Student: The site on this bacterial ABM domain-containing protein mixes charged and greasy side chains along a helical face, next to a strand. How does a nanobody cover the greasy parts while satisfying the polar ones?

The target is: MTVSVLLEGTLKDGERDGFTALLTEKFKLTKTFDGFQTIDLTYNVEDPNNWVITELWDSKEDYEKYLKFRQEDGTLDDVASVCASGPSVRIFDIVDTSS

The starting nanobody is: QVQLVESGGGLVQPRGSLRLSCAASGFSISNALVSWYRQAPGKEREMVSTIIVSTGDTNYSDSVKGRFTISRDNAKNTVYLHMNSLKPEDTAVYYCNALGENGFPWGQGTQVTVSS

Co-folded model of the target and the binder:
Amino acid sequence: MTVSVLLEGTLKDGERDGFTALLTEKFKLTKTFDGFQTIDLTYNVEDPNNWVITELWDSKEDYEKYLKFRQEDGTLDDVASVCASGPSVRIFDIVDTSS
Amino acid sequence: QVQLVESGGGLVQPRGSLRLSCAASGFSISNALVSWYRQAPGKEREMVSTIIVSTGDTNYSDSVKGRFTISRDNAKNTVYLHMNSLKPEDTAVYYCNALGENGFPWGQGTQVTVSS
């Protein structure tokens, strides 16, 4: 049901500040989508150009509708244009390990 | 290697039809977000159509709605763009891309020319 999403890549040198600013702005609308739960932009402490966006969504289908919206508005192309590698996306079922 | 290859372009008369193919190799298209774009000479690249391959959910730009249909064939690892009622303004290089587990590859494009 609820899914964990990893969208990841590595930036070209010098793109980090612009990338952070772009996503800070884009995430404002992201938080209003049906099925949205959480979103975090993270950077690898050992490689400052390597990034992962970690997300929680109510379902795979809710996330995919959002992802399609971001392709249609050009955001995914803008992200790709500043990456040396990626983006790529993986979607995971959450297993309850709290017992 | 991860690759997308477009094919099916060519020269066609107005009101004609073409079917473009976006064939994936090195990964499964079945969980990808696949999009078709086109770029006419001197113009910026524009989105034509998208499909969430896992569900079949689609979208179309206003300029092609009602004339173009995007579809999938998971057995052939391929997405199609069925183009009907073609006009000279549909002349462009058509590209596909896919976002999924293996990255965000683009094809190299296929030329569609609608004669005047």
């Amino acid at each position: 049901m609820t899914v964990s999403v990893l969208l990841e890549g590595t930036l070209k040198d010098g793109e980090r500040d612009g990338f952070t600013a772009l996503l800070t702005e884009k995430f404002k609308l992201t938080k209003t989508f049906d099925g949205f739960q959480t979103i975090d932009l993270t950077y690898n402490v050992e490689d400052p150009n390597n990034w992962v966006i970690t997300e929680l969504w109510d379902s795979k289908e809710d996330y995919e509708k959002y992802l399609k919206f971001r392709q249609e508005d050009g955001t995914l192309d803008d992200v790709a244009s500043v990456c040396a590698s990626g983006p790529s996306v993986r979607i995971f079922d959450i297993v309850d390990t709290s017992s | 290697q991860v690759q997308l290859v477009e094919s099916g372009g060519g020269l066609v008369q107005p009101r004609g039809s073409l079917r473009l193919s976006c064939a994936a190799s090195g990964f499964s298209i079945s969980n990808a977000l696949v999009s078709w774009y086109r770029q006419a000479p001197g113009k910026e690249r524009e989105m034509v159509s998208t499909i969430i391959v896992s569900t079949g959910d689609t979208n179309y730009s206003d300029s092609v709605k009602g004339r173009f249909t995007i579809s999938r064939d998971n057995a052939k690892n391929t997405v199609y763009l069925h183009m009907n009622s073609l006009k000279p303004e549909d002349t462009a290089v058509y590209y596909c891309n896919a976002l999924g587990e293996n990255g965000f590859p683009w094809g190299q494009g296929t030329q569609v020319t609608v004669s005047s």

Tutor: All structures and binding effects here are computed, not measured. Numbering runs sequentially along each chain, without an antibody scheme. The binder's CDR1, CDR2 and framework meet the target's helical stretch from K60 to E72, while CDR3 reaches target L76, A80 and P87 and pairs with the strand at V89. Each trial changes the best design so far, the baseline.

Student: Should L99I, in CDR3, bind worse than the baseline?

Tutor: Yes, it is predicted to be worse. Leucine rests against target L67, L76, P87, S88 and V89; isoleucine keeps only L67 and L76. Binder F104 also loses its backbone hydrogen bond to target P87, and binder N31 replaces S54 in bonding to target K60. Branching nearer the backbone may shorten the reach toward the strand.

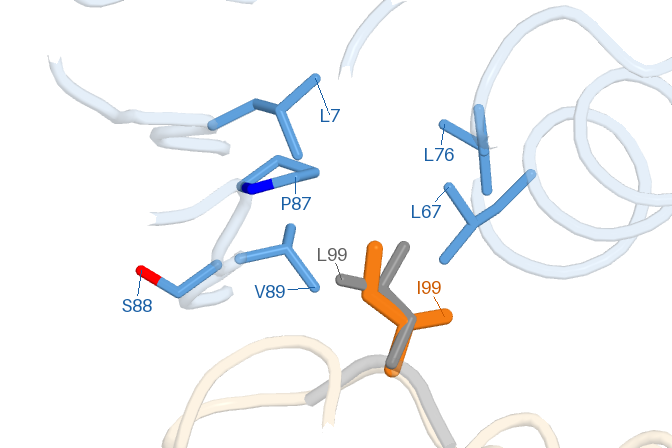
L99I beside target L67, L76, P87 and V89, with the old side chain gray, the new one orange and target residues blue. Here and below, any dashes link polar atoms that lie close in one sampled model; the description keeps to bonds found in a majority of the models.

Student: Which direction does binding move with L99I plus L33I, in CDR1?

Tutor: The prediction stays about flat. I33 keeps target L67 and K68 but leaves Q71, which I99 now touches. Hydrogen bonds from binder S35 to target Q71 and binder Y37 to target D77 disappear. Since L99I alone is worse, L33I seems to compensate, though the contacts don't show how.

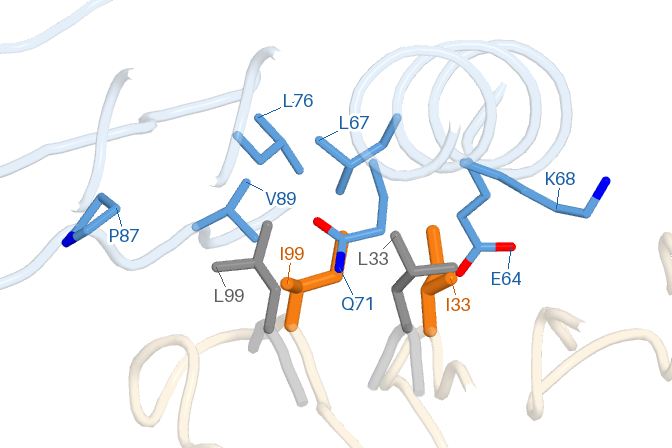
L33I and L99I with target L67, K68, Q71 and L76.

Student: Would you expect I52L in CDR2 with N97D in CDR3 to destabilise the complex?

Tutor: Yes, it is likely much less stable. L52 still lies against target E64 and K68, and D97 keeps the hydrogen bond to target Q71. But D97 brings negative charge close to target D77. Repulsion is a plausible cause, although neither change is isolated.

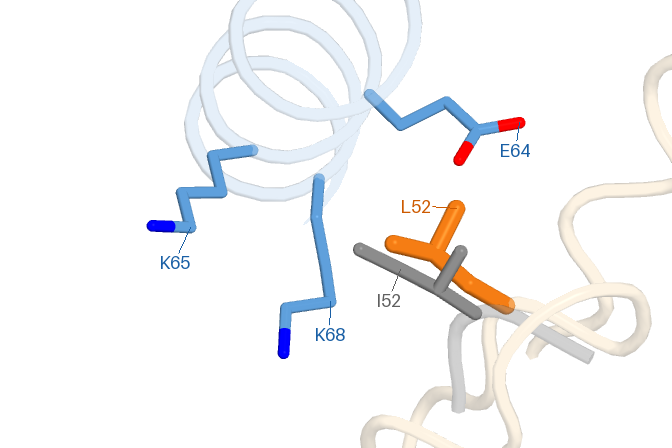
I52L beside target E64, K65 and K68.

Student: Is the variant with D57Y in CDR2 and E101Y in CDR3 worse at binding?

Tutor: Yes, far worse in the model, which cannot place it reliably. Binder D57 only grazes target K65 and K68, while E101 lies against target R90 and bonds to V89 through the backbone. Both changes remove an acid near positive target residues, which may be costly.

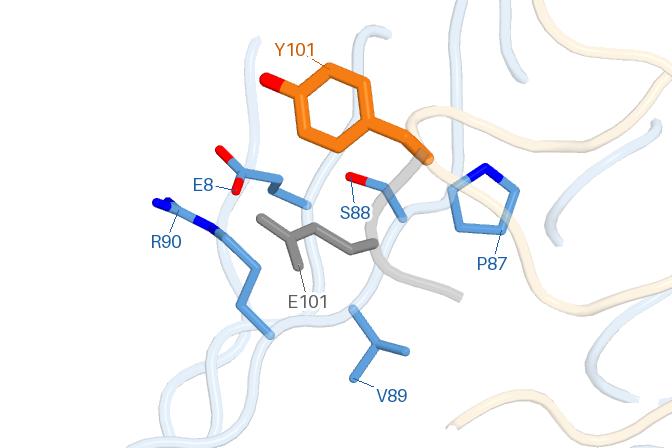
E101Y near target V89 and R90, laid onto the earlier design's pose.

Student: Should L99I with F104Y, also in CDR3, bind worse?

Tutor: No, it should bind better, and becomes the baseline. Y104 retains phenylalanine's packing on target L76, A80 and P87 and adds hydrogen bonds to target Q71 and D77. Its backbone bond to P87 goes, as does binder Y37's bond to D77. I99 touches target L67, L76 and P87. Because L99I alone is worse, the gain points to tyrosine, whose ring suits the greasy patch and whose hydroxyl suits the polar rim.

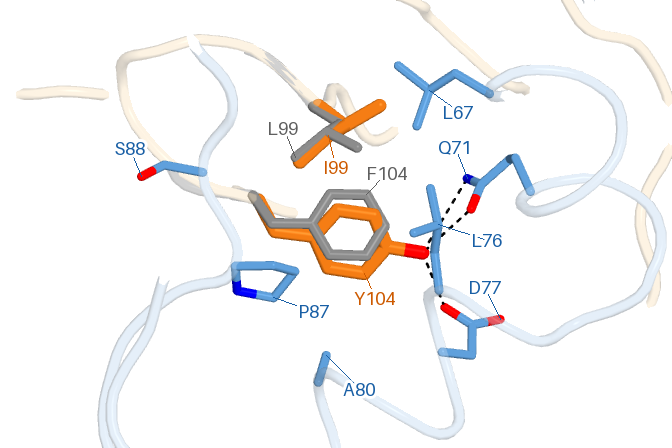
F104Y and L99I with target Q71, L76, D77, A80 and P87.

Student: Which way does binding move if L33I is added now?

Tutor: Upward, by prediction, so it is carried forward. Isoleucine keeps target L67 and K68 and trades Q71 for E64. Binder N31 gains a hydrogen bond to target K60, and binder I52 reaches target K65. The new shape may seat both loops better along the helix.

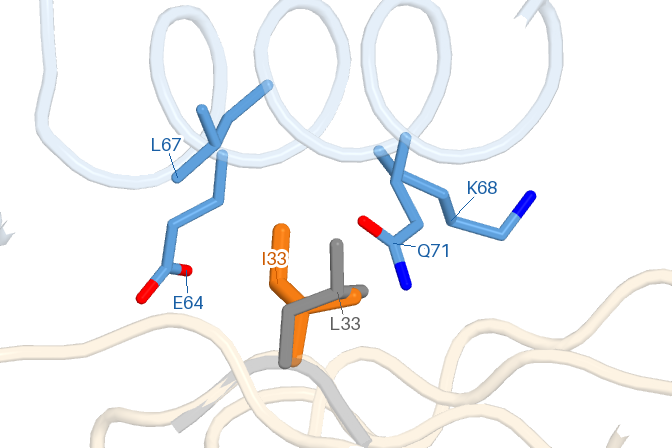
L33I beside target E64, L67, K68 and Q71.

Student: Would I52Y with I99S destabilise the complex?

Tutor: Yes, likely severely, and no dependable arrangement emerges. Binder I52 fits against target E64, K65 and K68, where a ring may be too bulky. Small, polar serine would probably leave target L67, L76 and P87 poorly covered. Either could be responsible.

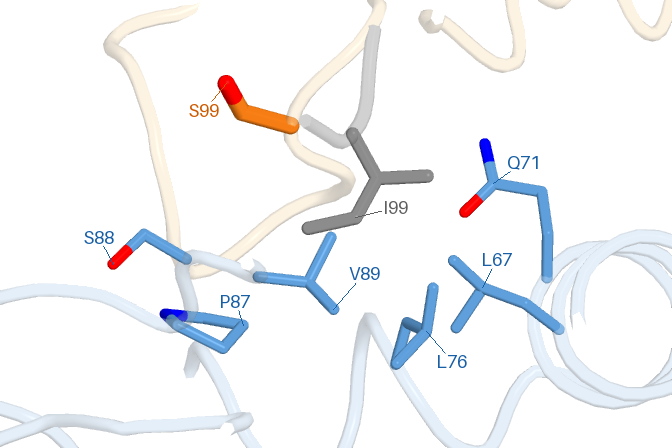
I99S near target L67, L76 and P87, laid onto the earlier design's pose.

Student: Is I33V with T50V, in CDR2, worse at binding?

Tutor: Yes, it is predicted to be far worse, with its position uncertain. Valine removes a carbon from binder I33, which covers target E64, L67 and K68. At 50, it replaces threonine's hydroxyl with a methyl beside target K68. This trial cannot separate the two.

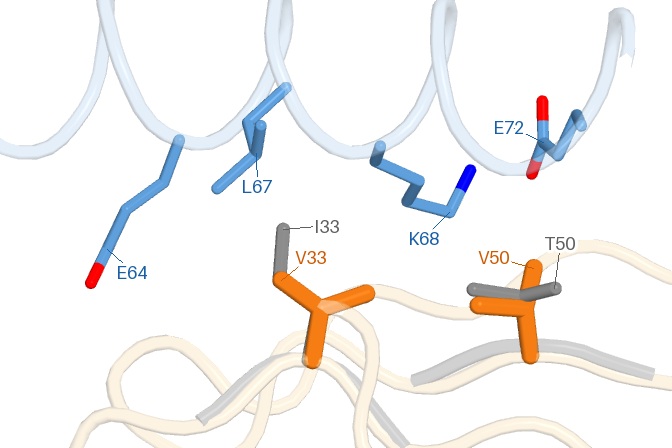
I33V and T50V near target E64, L67, K68 and E72, laid onto the earlier design's pose.

Student: Should S35I, at the end of CDR1, with E101R bind worse?

Tutor: Yes, much worse is expected, and the docking is unreliable. Isoleucine cannot make binder S35's hydrogen bond to target Q71, and arginine puts positive charge where glutamate meets target R90. Both could hurt.

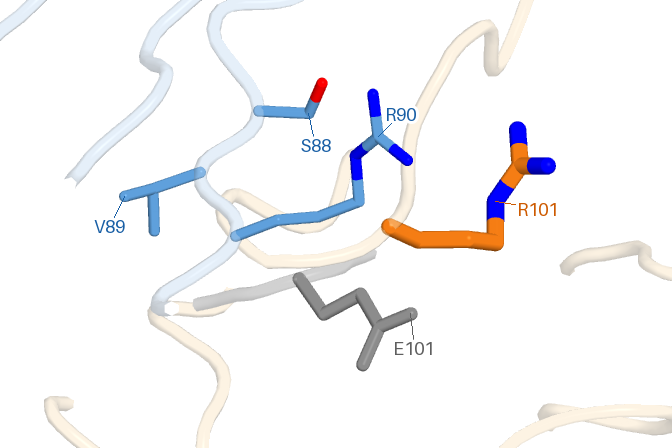
E101R with target S88, V89 and R90.

Student: Where does binding go with I33L and E101R?

Tutor: Sharply downward in the model. L33 returns from target E64 to Q71, and binder I52 loses target K65, undoing an earlier gain. R101 loses the contact with target R90 and the backbone bond to V89, and sits near target K60, another positive charge. The size of the drop suggests that arginine adds to the cost.

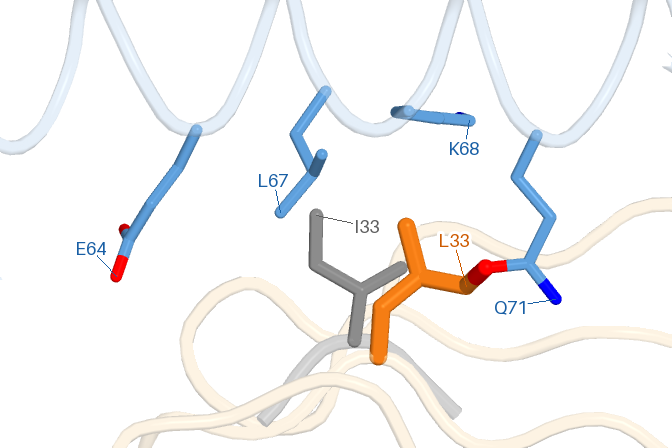
I33L beside target E64, L67, K68 and Q71.

Student: Would T50V with T55S, both in CDR2, destabilise the complex?

Tutor: No, it is likely stabilised, and both changes enter the baseline. V50 keeps target K68 and adds E72, while framework M47 gains target Q71. Binder T55 only brushes target E61 and E64, and S55 has no lasting contact. Valine may suit the carbon stems of those charged side chains, but the pair shares the credit. Its presence here also makes I33V the likelier culprit earlier.

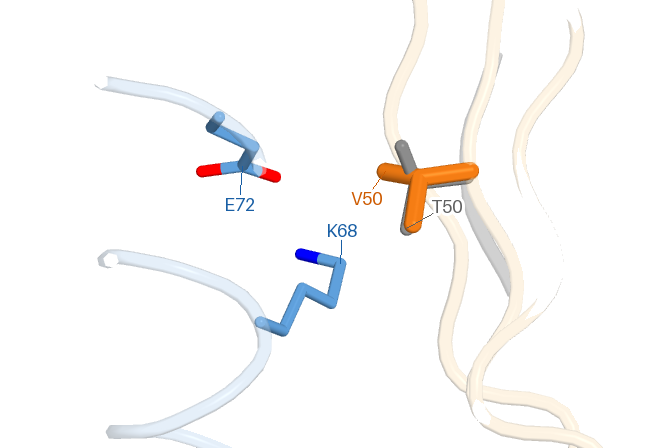
T50V beside target K68 and E72.

Student: Is D57Q with G103A, in CDR3, worse at binding?

Tutor: Yes, far worse by prediction, without a trustworthy pose. Binder D57 is marginally in touch with target K65 and K68, and G103 with target P87 and S88, so contacts explain little. The charge or glycine's backbone freedom may matter.

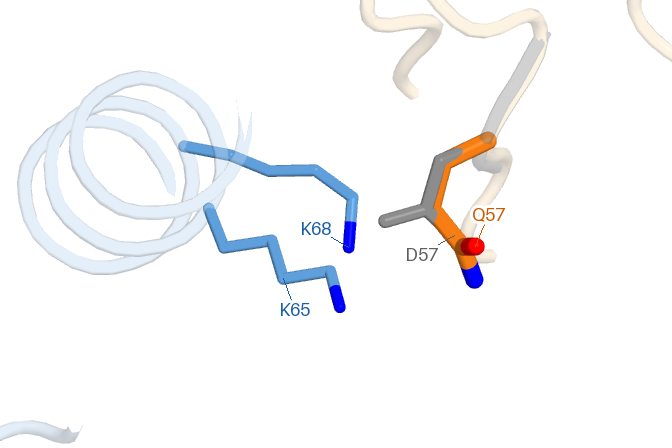
D57Q near target K65 and K68, laid onto the earlier design's pose.

Student: Should V50I with G103R bind worse?

Tutor: Yes, it should be much worse, and the model finds no convincing placement. Isoleucine may crowd target K68 and E72, where valine fits. Arginine adds bulk and charge near target P87 and S88, and might distort CDR3.

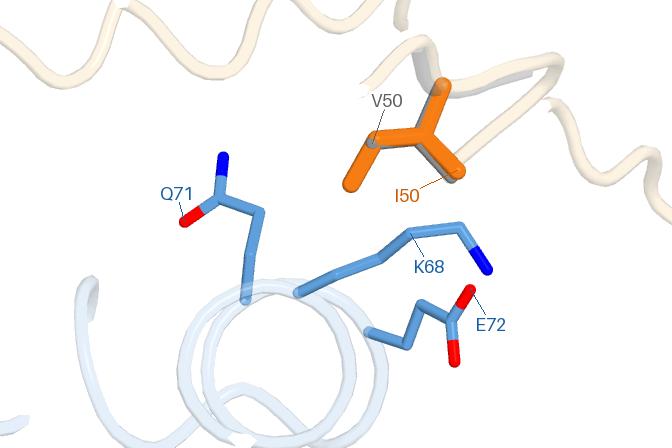
V50I near target K68, Q71 and E72, laid onto the earlier design's pose.

Student: Which direction does binding take with N31R, in CDR1, and N97Y?

Tutor: Steeply downward, as computed, leaving the geometry unresolved. Binder N31 lies at the fringe near target K60, which could repel arginine. Tyrosine replaces N97's compact amide, a hydrogen bond partner of target Q71, with a ring that may not fit.

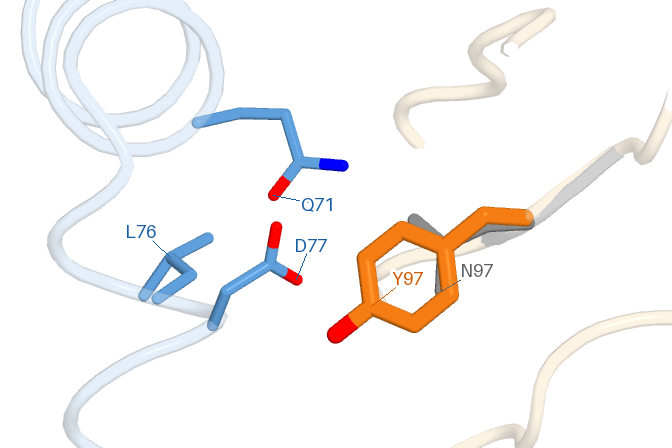
N97Y near target Q71, L76 and D77, laid onto the earlier design's pose.

Student: Would you expect I52P with Y104S to destabilise the complex?

Tutor: Yes, likely by a lot, with no clear binding mode. Proline constrains the backbone where binder I52 meets the target helix. Serine keeps a hydroxyl but probably cannot reach target Q71 and D77 or cover L76, A80 and P87.

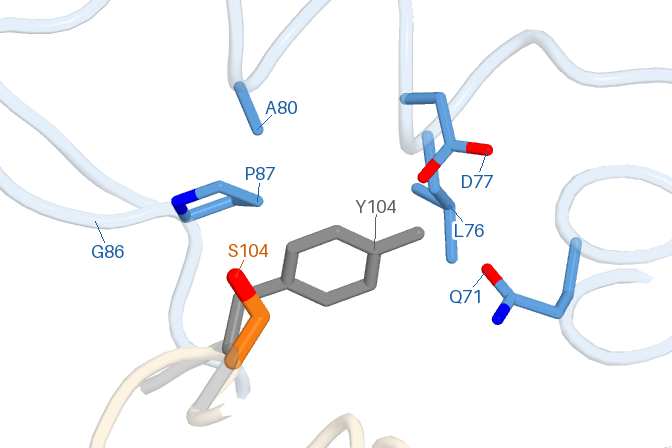
Y104S near target Q71, L76, D77, A80 and P87, laid onto the earlier design's pose.

Student: Is I52W with N97S worse at binding?

Tutor: Yes, predicted binding is far poorer, and the pose is doubtful. Tryptophan may overfill the space against target E64, K65 and K68, while serine may be too short to bond to target Q71.

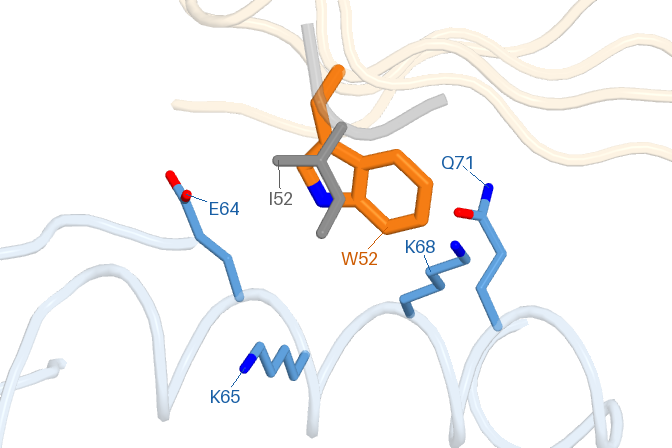
I52W with target E64, K65, K68 and Q71.

Student: Should I52L with Y104I bind worse?

Tutor: Yes, considerably worse is expected, with no settled orientation. Isoleucine at 104 stays greasy but lacks both the ring and the hydroxyl that bonds to target Q71 and D77. Leucine at 52 keeps its contacts in an earlier trial, so I suspect 104 more, without being able to clear 52.

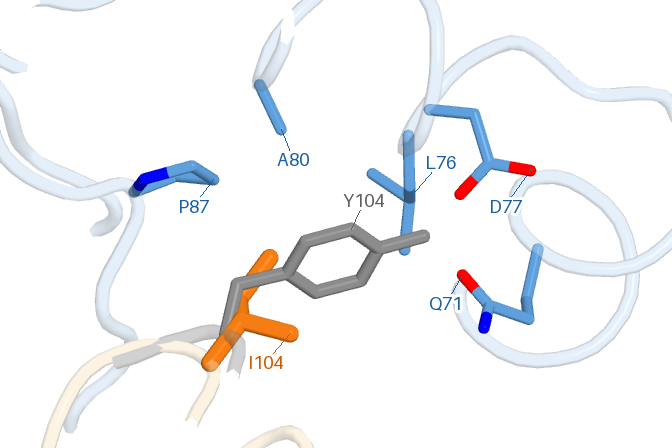
Y104I with target Q71, L76, D77, A80 and P87.

Student: Which way does binding move with I33W and I52Y?

Tutor: Far downward in the prediction. W33 gains a hydrogen bond to target E64 and reaches V89 and I91, but leaves K68. Y52 retains only E64. Binder V50 loses target K68 and E72, and binder N59 loses its hydrogen bond to E72. The rings seem to lever CDR2 off the helix, outweighing the new contacts.

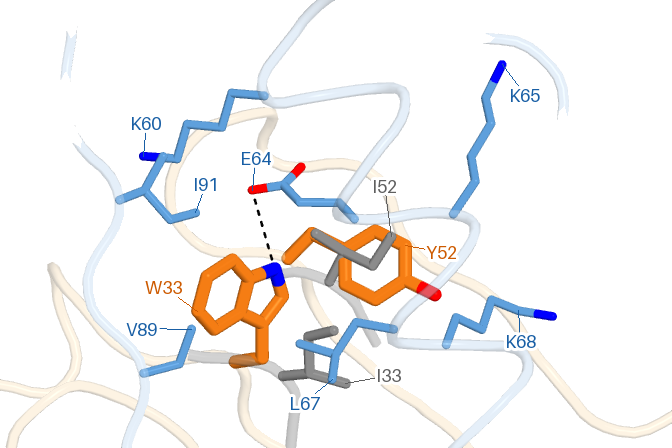
I33W and I52Y with target E64, K65, L67, K68, V89 and I91.

Student: Which design is best overall?

Tutor: The one carrying L33I, T50V, T55S, L99I and F104Y. It is predicted to bind far better than the start, with a confidently modelled interface.

Its sequence is: QVQLVESGGGLVQPRGSLRLSCAASGFSISNAIVSWYRQAPGKEREMVSVIIVSSGDTNYSDSVKGRFTISRDNAKNTVYLHMNSLKPEDTAVYYCNAIGENGYPWGQGTQVTVSS

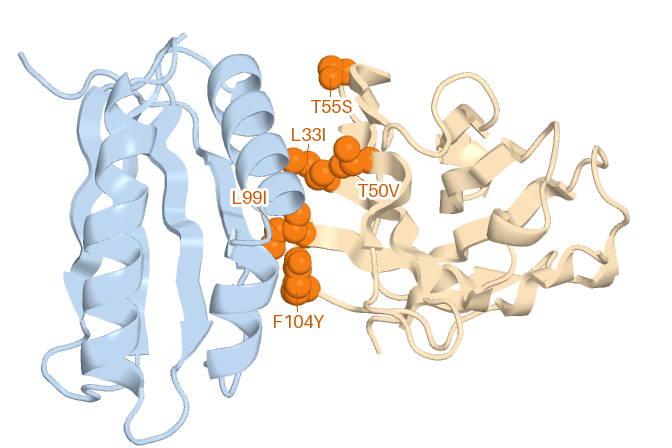
The final complex, with the target pale blue, the binder pale orange and side chains that differ from the start as orange spheres.

Student: So what does this target want from a binder?

Tutor: The predictions favor compact, branched hydrophobic side chains against the helix: binder I33, V50 and I52, covering target L67 and the stems of E64, K65, K68 and E72. They favor tyrosine at binder 104, packing on target L76, A80 and P87 while bonding to Q71 and D77. Binder 99 is best kept hydrophobic, though isoleucine has no demonstrated advantage of its own.

The best design also keeps neutral hydrogen bond partners for target Q71 at binder S35, Y37 and N97. Binder S54 bonds to target K60 and E64, and N59 to E72. Binder G100 and E101 pair with the target's V89 backbone, placing the glutamate beside R90.

The predictions argue against rings at binder 33 and 52, like charges near target D77, K60 or R90, and stripping the ring from binder 104. They also suggest leaving binder D57 and G103 alone. These warnings come from paired changes, so the blame for any single position remains an inference.